Client: An asparagine in a target loop sits at the centre of this site, touched by all three CDRs of my nanobody. The target is a HicA family addiction module toxin from a Nitrososphaeria archaeon.

Its sequence is: MSRLPNLSARDVAKRLHKLCFKKERQKGSRLTLGRSTGEKVTLPVHCDRELSRGVMKQVINLLEDRFNYTRPEAIEFLRTGRPLKIDCPLTY

The starting nanobody is: QVQLVESGGGLVQAGDSLRVSCAGSGFTFSNYALGWFRQAPGKEREFVASIFRSGKIYYADSVRGRFTISRDNAESMMYLQMNSLKPEDTAVYYCAAVIRPLLGPSSPAGYDYWGQGTQVTVSS

Modelled complex:
């Protein structure tokens, strides 16, 4: 289908911030992002190096599994950084 | 315009099986994350199961292994097969839909559209 985009941890963190992920912890070269609904992502941060295919597939799987994206939609969201409709929910 | 209609509820004995259905109309069914919720008298509405476009399925711990959610996008139907029913499964069962479940798969507040419910009663 579509090729995986070539993104750094910084790039992916910017994309996930649009889905209300926030930095929870950075310990050495590991950045952990989380949401109030419990989703967490840990990204290796290495001088803006591109993330591995394995890490990118984990992010895409998260988008499909938790946010109801199709795989092409998840890839396009990561590539462009543009969500179609995003509201960051407050705590209930 | 958007409608969700549940059916298939009824009175059964403990240990029996029952299948409830949800018919969707007025929207593109295949674009939605879908869920089943239930509400017993005097209790809060609780999550039962959900199924996303990717095929990812979530179950509440209380029903895992006994209930099976499925969807048929061509017929705009969602199903909940309930096996080994217990009296504690007695509730009104609701189907629900949302395009982007930003509050997670199990939060009722995260679903935009709801059916009117179908009653399931399990006798001991």
């Amino acid at each position: 289908m579509s090729r995986l985009p070539n993104l750094s941890a910084r790039d992916v963190a910017k994309r996930l911030h649009k889905l209300c992920f926030k930095k929870e912890r950075q310990k050495g070269s590991r950045l952990t992002l989380g949401r109030s609904t419990g989703e967490k992502v840990t990204l290796p941060v290495h001088c803006d190096r591109e993330l591995s295919r394995g890490v990118m597939k984990q992010v895409i799987n998260l988008l499909e599994d938790r946010f109801n994206y199709t795989r092409p939609e998840a890839i396009e969201f990561l590539r462009t950084g543009r969500p179609l409709k995003i509201d960051c929910p407050l705590t209930y | 315009q958007v409608q969700l209609v549940e059916s298939g509820g009824g009175l059964v004995q403990a240990g029996d099986s029952l299948r409830v259905s949800c018919a969707g109309s007025g929207f593109t069914f295949s674009n939605y994350a879908l869920g089943w919720f239930r509400q017993a008298p005097g209790k809060e509405r609780e999550f039962v199961a959900s199924i996303f476009r990717s095929g990812k399925i979530y179950y509440a711990d209380s029903v895992r292994g006994r209930f099976t959610i499925s969807r048929d996008n061509a017929e705009s139907m969602m199903y909940l097969q309930m096996n080994s029913l217990k009296p504690e499964d007695t509730a009104v069962y609701y189907c629900a839909a949302v395009i982007r479940p930003l509050l997670g798969p199990s939060s009722p507040a995260g679903y935009d559209y709801w059916g009117q419910g179908t009653q399931v009663t399990v006798s001991s």

Consultant: That asparagine is N68, numbering each chain sequentially, with no antibody scheme. The backbones of binder N31, R53 and I99 hydrogen-bond to it. CDR2 covers target D65 and R66 at the end of a helix, while CDR3 reaches across target F67 to P89. All structures and outcomes here are computed predictions, so real binding may differ.

Client: Taking the start as the reference, our best design so far, does the variant with L103→F and G104→D lose affinity?

Consultant: Yes, a large loss is predicted. In CDR3, L103 rests on target P89 and G104 grazes target T37. The variant cannot be placed reliably, perhaps because this edge has little room for added bulk or charge.

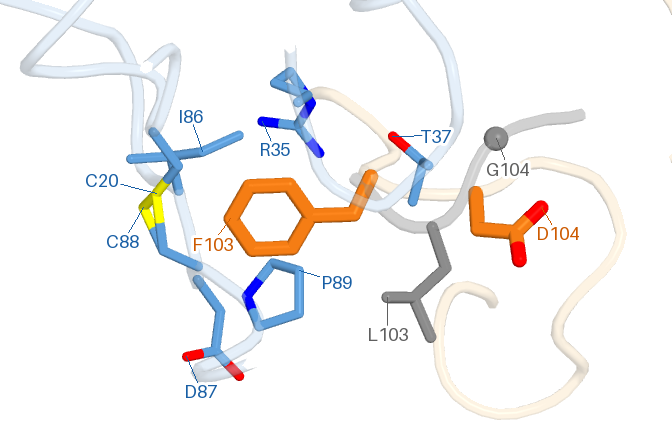
L103→F and G104→D near target T37 and P89, with old side chains gray, new ones orange and target residues blue. These views use one predicted model apiece and draw its polar contacts as dashes; only those that persist from model to model count as bonds in the text.

Client: Do R53→N and I99→K weaken or strengthen the association?

Consultant: They are predicted to strengthen it, and both enter the reference. Each position keeps its backbone bond to target N68. Position 53 gives up packing against target N68 and T70 and a salt bridge to target E73, which now pairs with binder R100. R100 in turn leaves target F67. These contacts don't readily explain the gain.

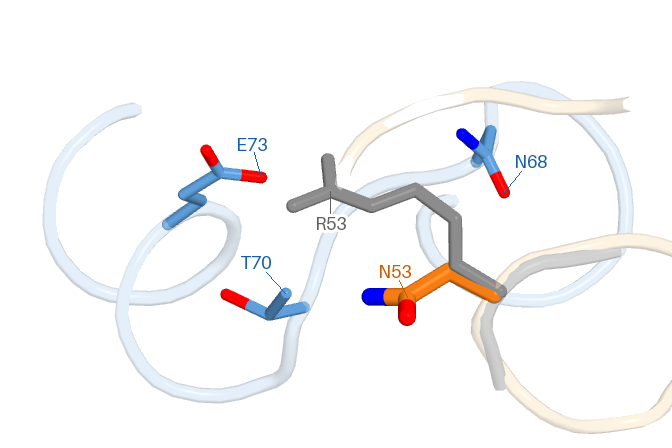
R53→N beside target N68, T70 and E73.

Client: Is the variant with A33→S, R100→Y and L102→G a stronger or weaker binder than the reference?

Consultant: Far weaker in the prediction, with no dependable binding position. In the reference, A33 lies against target N68, R100 against target Y69, and L102 against target F67 and I86. Stripping away the hydrophobic leucine is a plausible cause, though it isn't isolated.

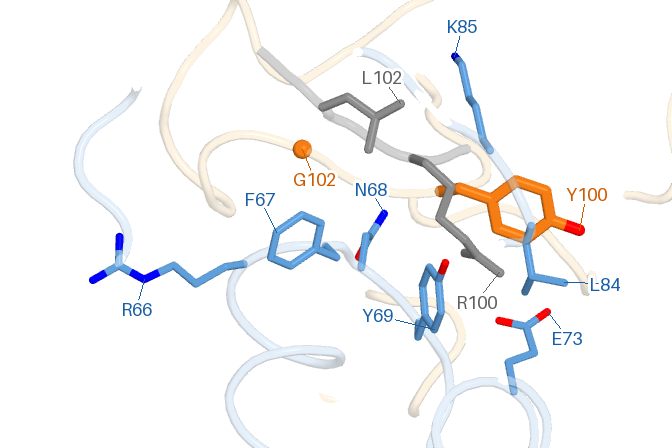
R100→Y and L102→G with target F67, Y69 and E73.

Client: With R100→G and P101→L, does the nanobody bind more tightly?

Consultant: No, computed binding is much weaker, and the arrangement is uncertain. Glycine cannot supply R100's salt bridge to target E73, and leucine replaces a rigid proline seated on target F67 and N68. Together they may leave CDR3 too flexible.

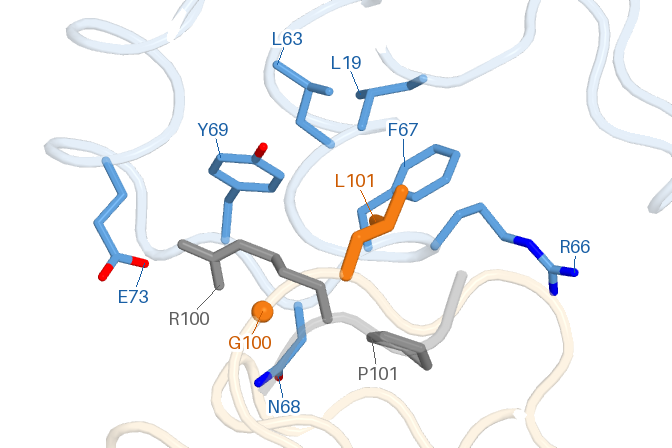
R100→G and P101→L laid onto the reference pose, near target F67, N68 and E73.

Client: Does pairing R100→G with L102→Y cost affinity?

Consultant: Yes, predicted affinity falls sharply, and no clear pose emerges. The side chain reaching target Y69 and E73 is again removed, and tyrosine would bring a polar hydroxyl toward the nonpolar target F67 and I86. Either could matter.

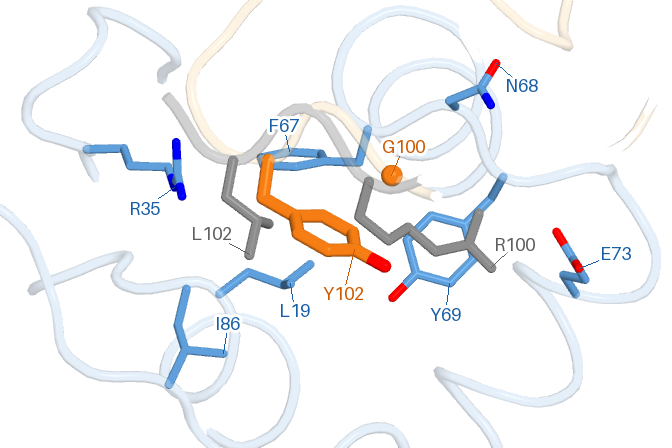
R100→G and L102→Y laid onto the reference pose, near target F67, E73 and I86.

Client: Do N53→R and K99→G weaken or strengthen the association?

Consultant: They are expected to weaken it greatly. Both positions hold target N68 through their backbones in the reference, but the variant has no trustworthy placement. Since the start accommodates R53, suspicion falls on glycine loosening the backbone at 99.

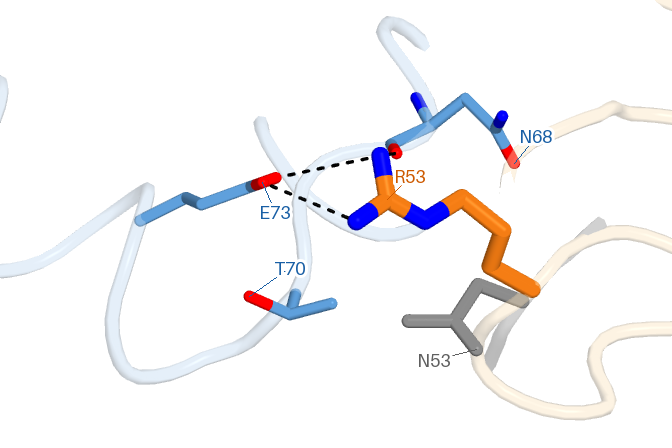
N53→R beside target N68, T70 and E73.

Client: Is the variant with P101→L and A109→E stronger or weaker?

Consultant: Neither, it is predicted to be about on par, so the reference stays. L101 trades proline's packing on target F67 and N68 for a backbone-to-backbone hydrogen bond with F67, plausibly using the amide hydrogen that proline lacks. Binder N53 gains bonds to target N68, and binder S54 bonds to target D65. Position 109 makes no lasting contact either way.

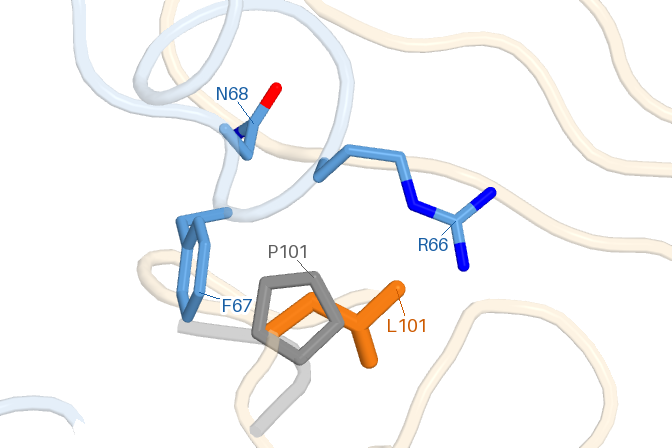
P101→L beside target R66, F67 and N68.

Client: Do S54→N, V98→L and L103→I make binding tighter?

Consultant: No, modelled binding is far weaker, without a credible pose. S54 only brushes target E64 and D65, V98 skims target N68, and L103 leans on target P89. Such light contacts don't explain so large a drop.

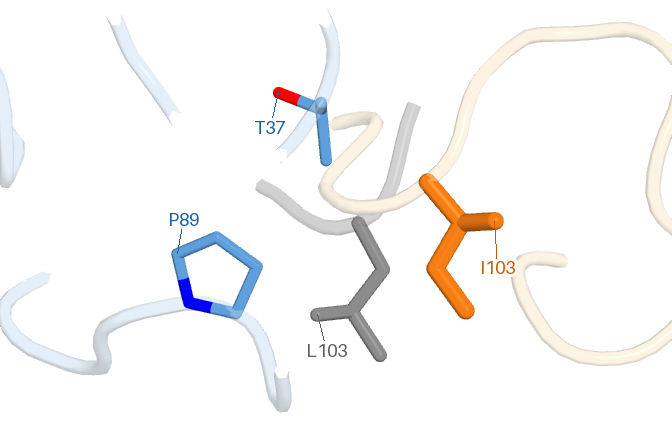
L103→I near target T37 and P89.

Client: Does the variant with Y32→F, K99→Y and L102→F lose affinity?

Consultant: Yes, a loss is predicted. Position 32 in CDR1 still hardly reaches target N68. Y99 keeps the backbone bond to that residue and adds a hydrogen bond to target E73. F102 retains target F67 and R35 while exchanging target I86 for L19 and P89. The contacts look reasonable and leave the decline unexplained.

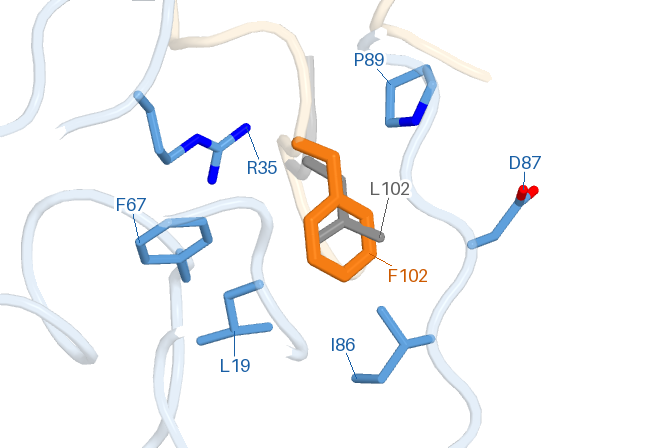
L102→F among target L19, F67, I86 and P89.

Client: Do P101→L and L102→F together weaken or strengthen the association?

Consultant: They strengthen it in the prediction, and this becomes the reference. L101 again bonds to the backbone of target F67. F102 keeps leucine's contacts and adds target L19 and L84, while binder N53 gains hydrogen bonds to target N68 and Y69. The larger ring probably fills this hydrophobic patch better, but both changes appear earlier without benefit, so their context seems to matter.

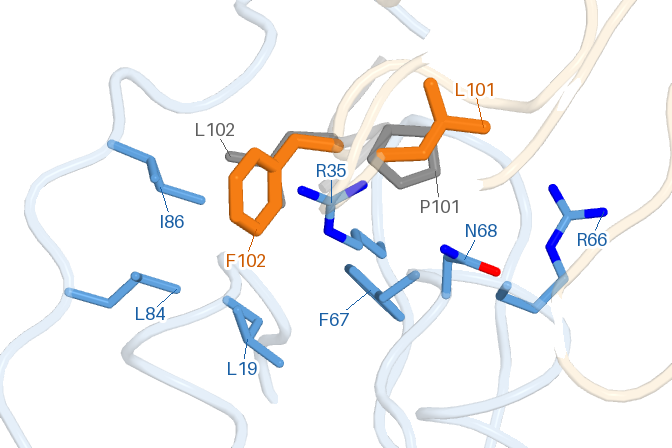
P101→L and L102→F with target L19, F67, L84 and I86.

Client: Is the variant with L101→G and F102→P stronger or weaker?

Consultant: Much weaker, as computed, and its placement is unresolved. Proline removes the ring from the hydrophobic patch and could disrupt position 102's backbone bond to target R35. Glycine may also slacken the backbone that pairs with target F67.

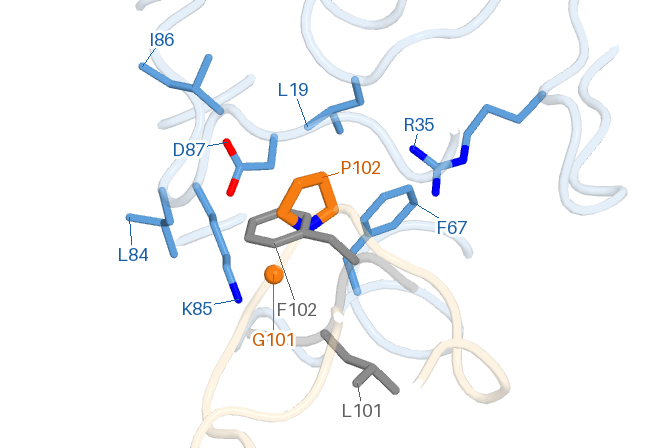
L101→G and F102→P near target L19, R35 and F67.

Client: With F52→L, Y58→M and K99→I, is binding tighter?

Consultant: No, it is predicted to be far weaker, with no reliable geometry. In the reference, F52 covers target D65, R66 and N68, Y58 hydrogen-bonds to target D65 and R66, and K99 now forms a salt bridge with target E73. Losing the hydroxyl, the charge or the aromatic packing could each contribute.

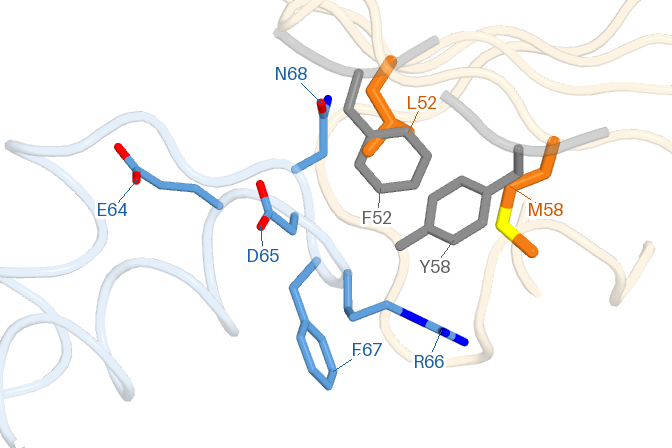
F52→L and Y58→M beside target D65, R66 and N68.

Client: Do Y32→Q and L103→Q cost affinity?

Consultant: Yes, the expected loss is large, and no convincing complex forms. Y32 only grazes target N68, as L103 now does target T37 and P89, so direct contacts explain little. These side chains might instead support the binder's loops.

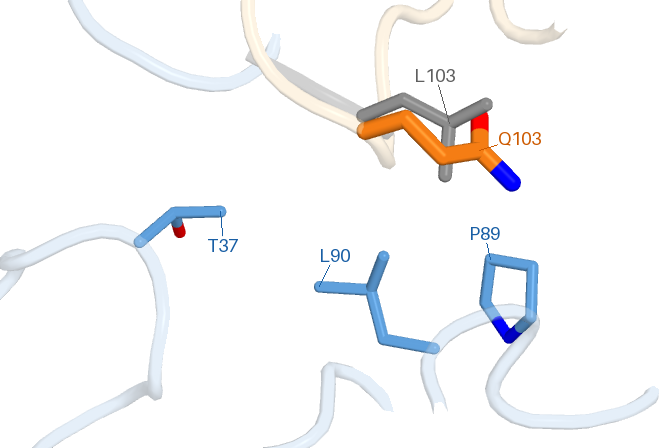
L103→Q near target T37, P89 and L90.

Client: Do F52→D and S54→G weaken or strengthen the association?

Consultant: They weaken the modelled association severely, leaving the pose in doubt. Aspartate would put a negative charge beside target D65, where F52 offers a nonpolar face, and glycine lacks the hydroxyl with which S54 can bond to that same residue. Repulsion and lost bonding are both plausible.

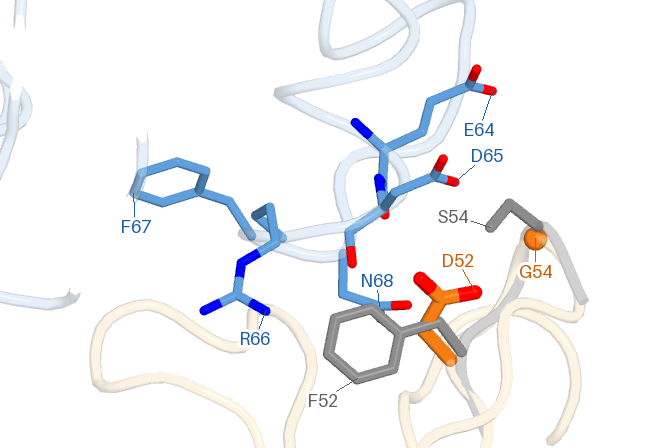
F52→D and S54→G laid onto the reference pose, near target E64, D65 and R66.

Client: Is the variant with N53→Q and Y58→L stronger or weaker?

Consultant: Far weaker by prediction, with no settled placement. N53 hydrogen-bonds to target N68 and Y69, and the longer glutamine may not fit that network. Leucine also cannot reproduce Y58's hydrogen bonds to target D65 and R66.

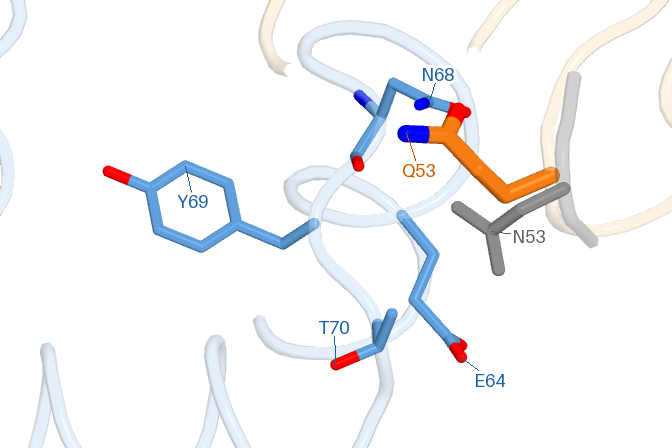
N53→Q laid onto the reference pose, near target N68, Y69 and T70.

Client: Do K56→V and R100→K give tighter binding?

Consultant: No, predicted binding is much weaker, and the new contacts are uncertain. K56 lies along target D65, while R100 rests on target F67 and Y69 and pairs with target E73. Valine may be too short, or lysine may keep the charge without replacing arginine's flat packing surface.

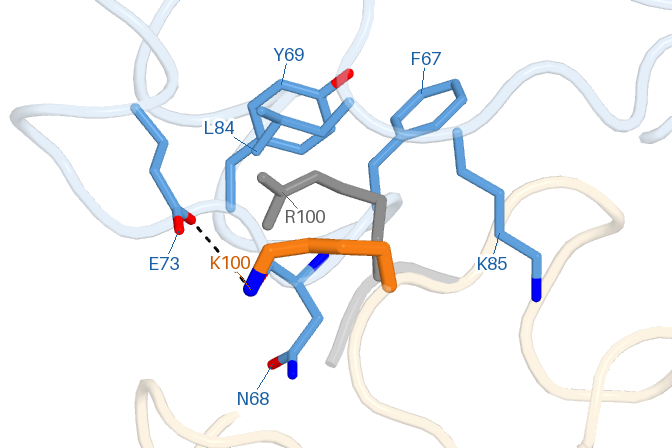
R100→K beside target F67, Y69 and E73.

Client: Does the variant with F52→M, R100→Y and A109→S lose affinity?

Consultant: No, it gains predicted affinity and becomes the reference. Y100 replaces the salt bridge to target E73 with a hydrogen bond, lies against target Y69, L84 and K85, and bonds to K85 through its backbone. Binder L101 gains packing on target R66 and F67, and binder F102 reaches target C20. M52 keeps only target D65, other CDR2 contacts thin out, and S109 has no steady partner. Tyrosine's broad contact may drive the gain, but it isn't isolated, and it fares badly alongside A33→S and L102→G.

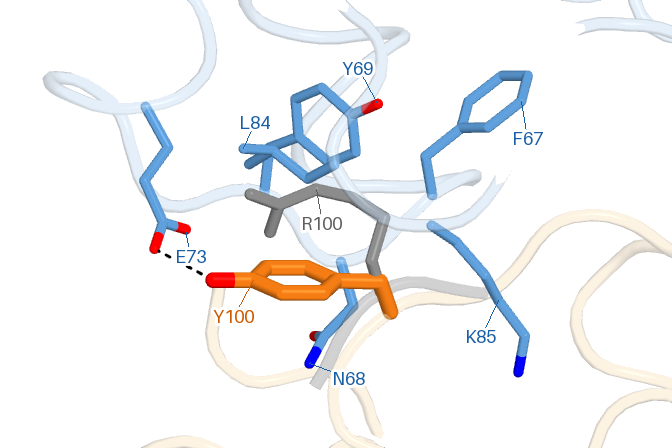
R100→Y among target Y69, E73, L84 and K85.

Client: Do Y100→G and F102→Y weaken or strengthen the association?

Consultant: They are predicted to weaken it greatly, and no pose is dependable. Glycine deletes the ring against target Y69 and L84, while tyrosine adds a hydroxyl that may be costly to bury near target L19 and I86. This echoes the earlier trial with the same pair of replacements.

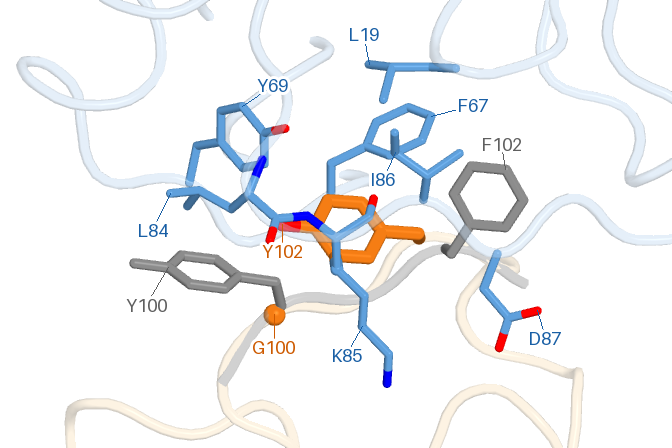
Y100→G and F102→Y with target L19, Y69, L84 and I86.

Client: Is the variant with S54→K and L101→M stronger or weaker?

Consultant: Weaker, as modelled. K54 exchanges serine's bond to target D65 for a hydrogen bond to target N61 and a salt bridge with target E64. M101 holds target F67 but loses target R66, and binder N31 loses its backbone bond to target N68. The new peripheral contacts may not repay those central losses.

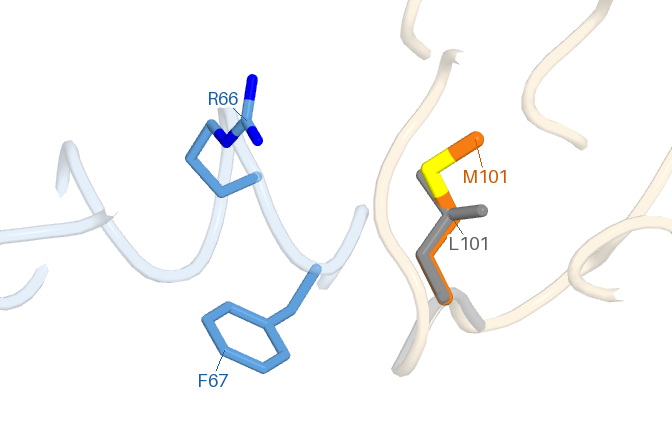
L101→M beside target R66 and F67.

Client: Which design comes out best overall?

Consultant: The one carrying F52→M, R53→N, I99→K, R100→Y, P101→L, L102→F and A109→S. It is predicted to bind far better than the start, with a confidently modelled interface.

Its sequence is: QVQLVESGGGLVQAGDSLRVSCAGSGFTFSNYALGWFRQAPGKEREFVASIMNSGKIYYADSVRGRFTISRDNAESMMYLQMNSLKPEDTAVYYCAAVKYLFLGPSSPSGYDYWGQGTQVTVSS

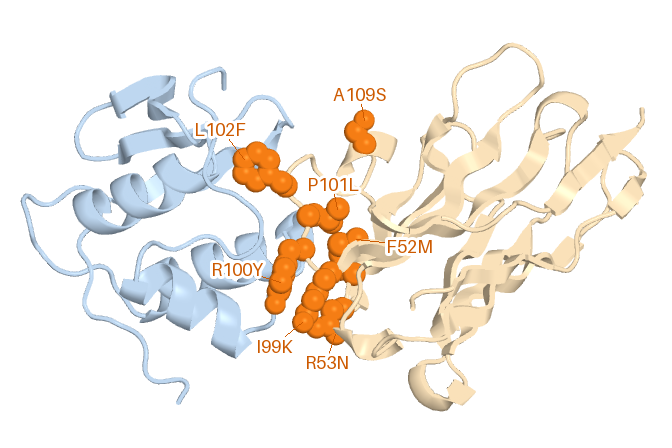
The whole final complex, with the target pale blue, the binder pale orange and side chains that differ from the start as orange spheres.

Client: So what does this target want from a binder?

Consultant: The predictions favor surrounding target N68 with backbone hydrogen bonds from binder positions 31, 53 and 99, with a small alanine at 33 packed alongside. Asparagine at 53 and lysine at 99 are the preferred pairing.

In CDR3, they favor tyrosine at 100 to span target Y69, E73 and K85, leucine at 101 against target R66 and F67, and phenylalanine at 102 in the hydrophobic patch around target L19 and I86. Binder D112 adds a salt bridge to target K85. In CDR2, they favor enclosing target D65 with a nonpolar side chain at 52, hydroxyls at 54 and 58, and lysine at 56.

They disfavor variants with glycine anywhere from 99 to 102, proline or tyrosine at 102, aspartate at 52, or replacements for binder Y58 or L103. Every trial combines changes, so each single-position preference remains an inference.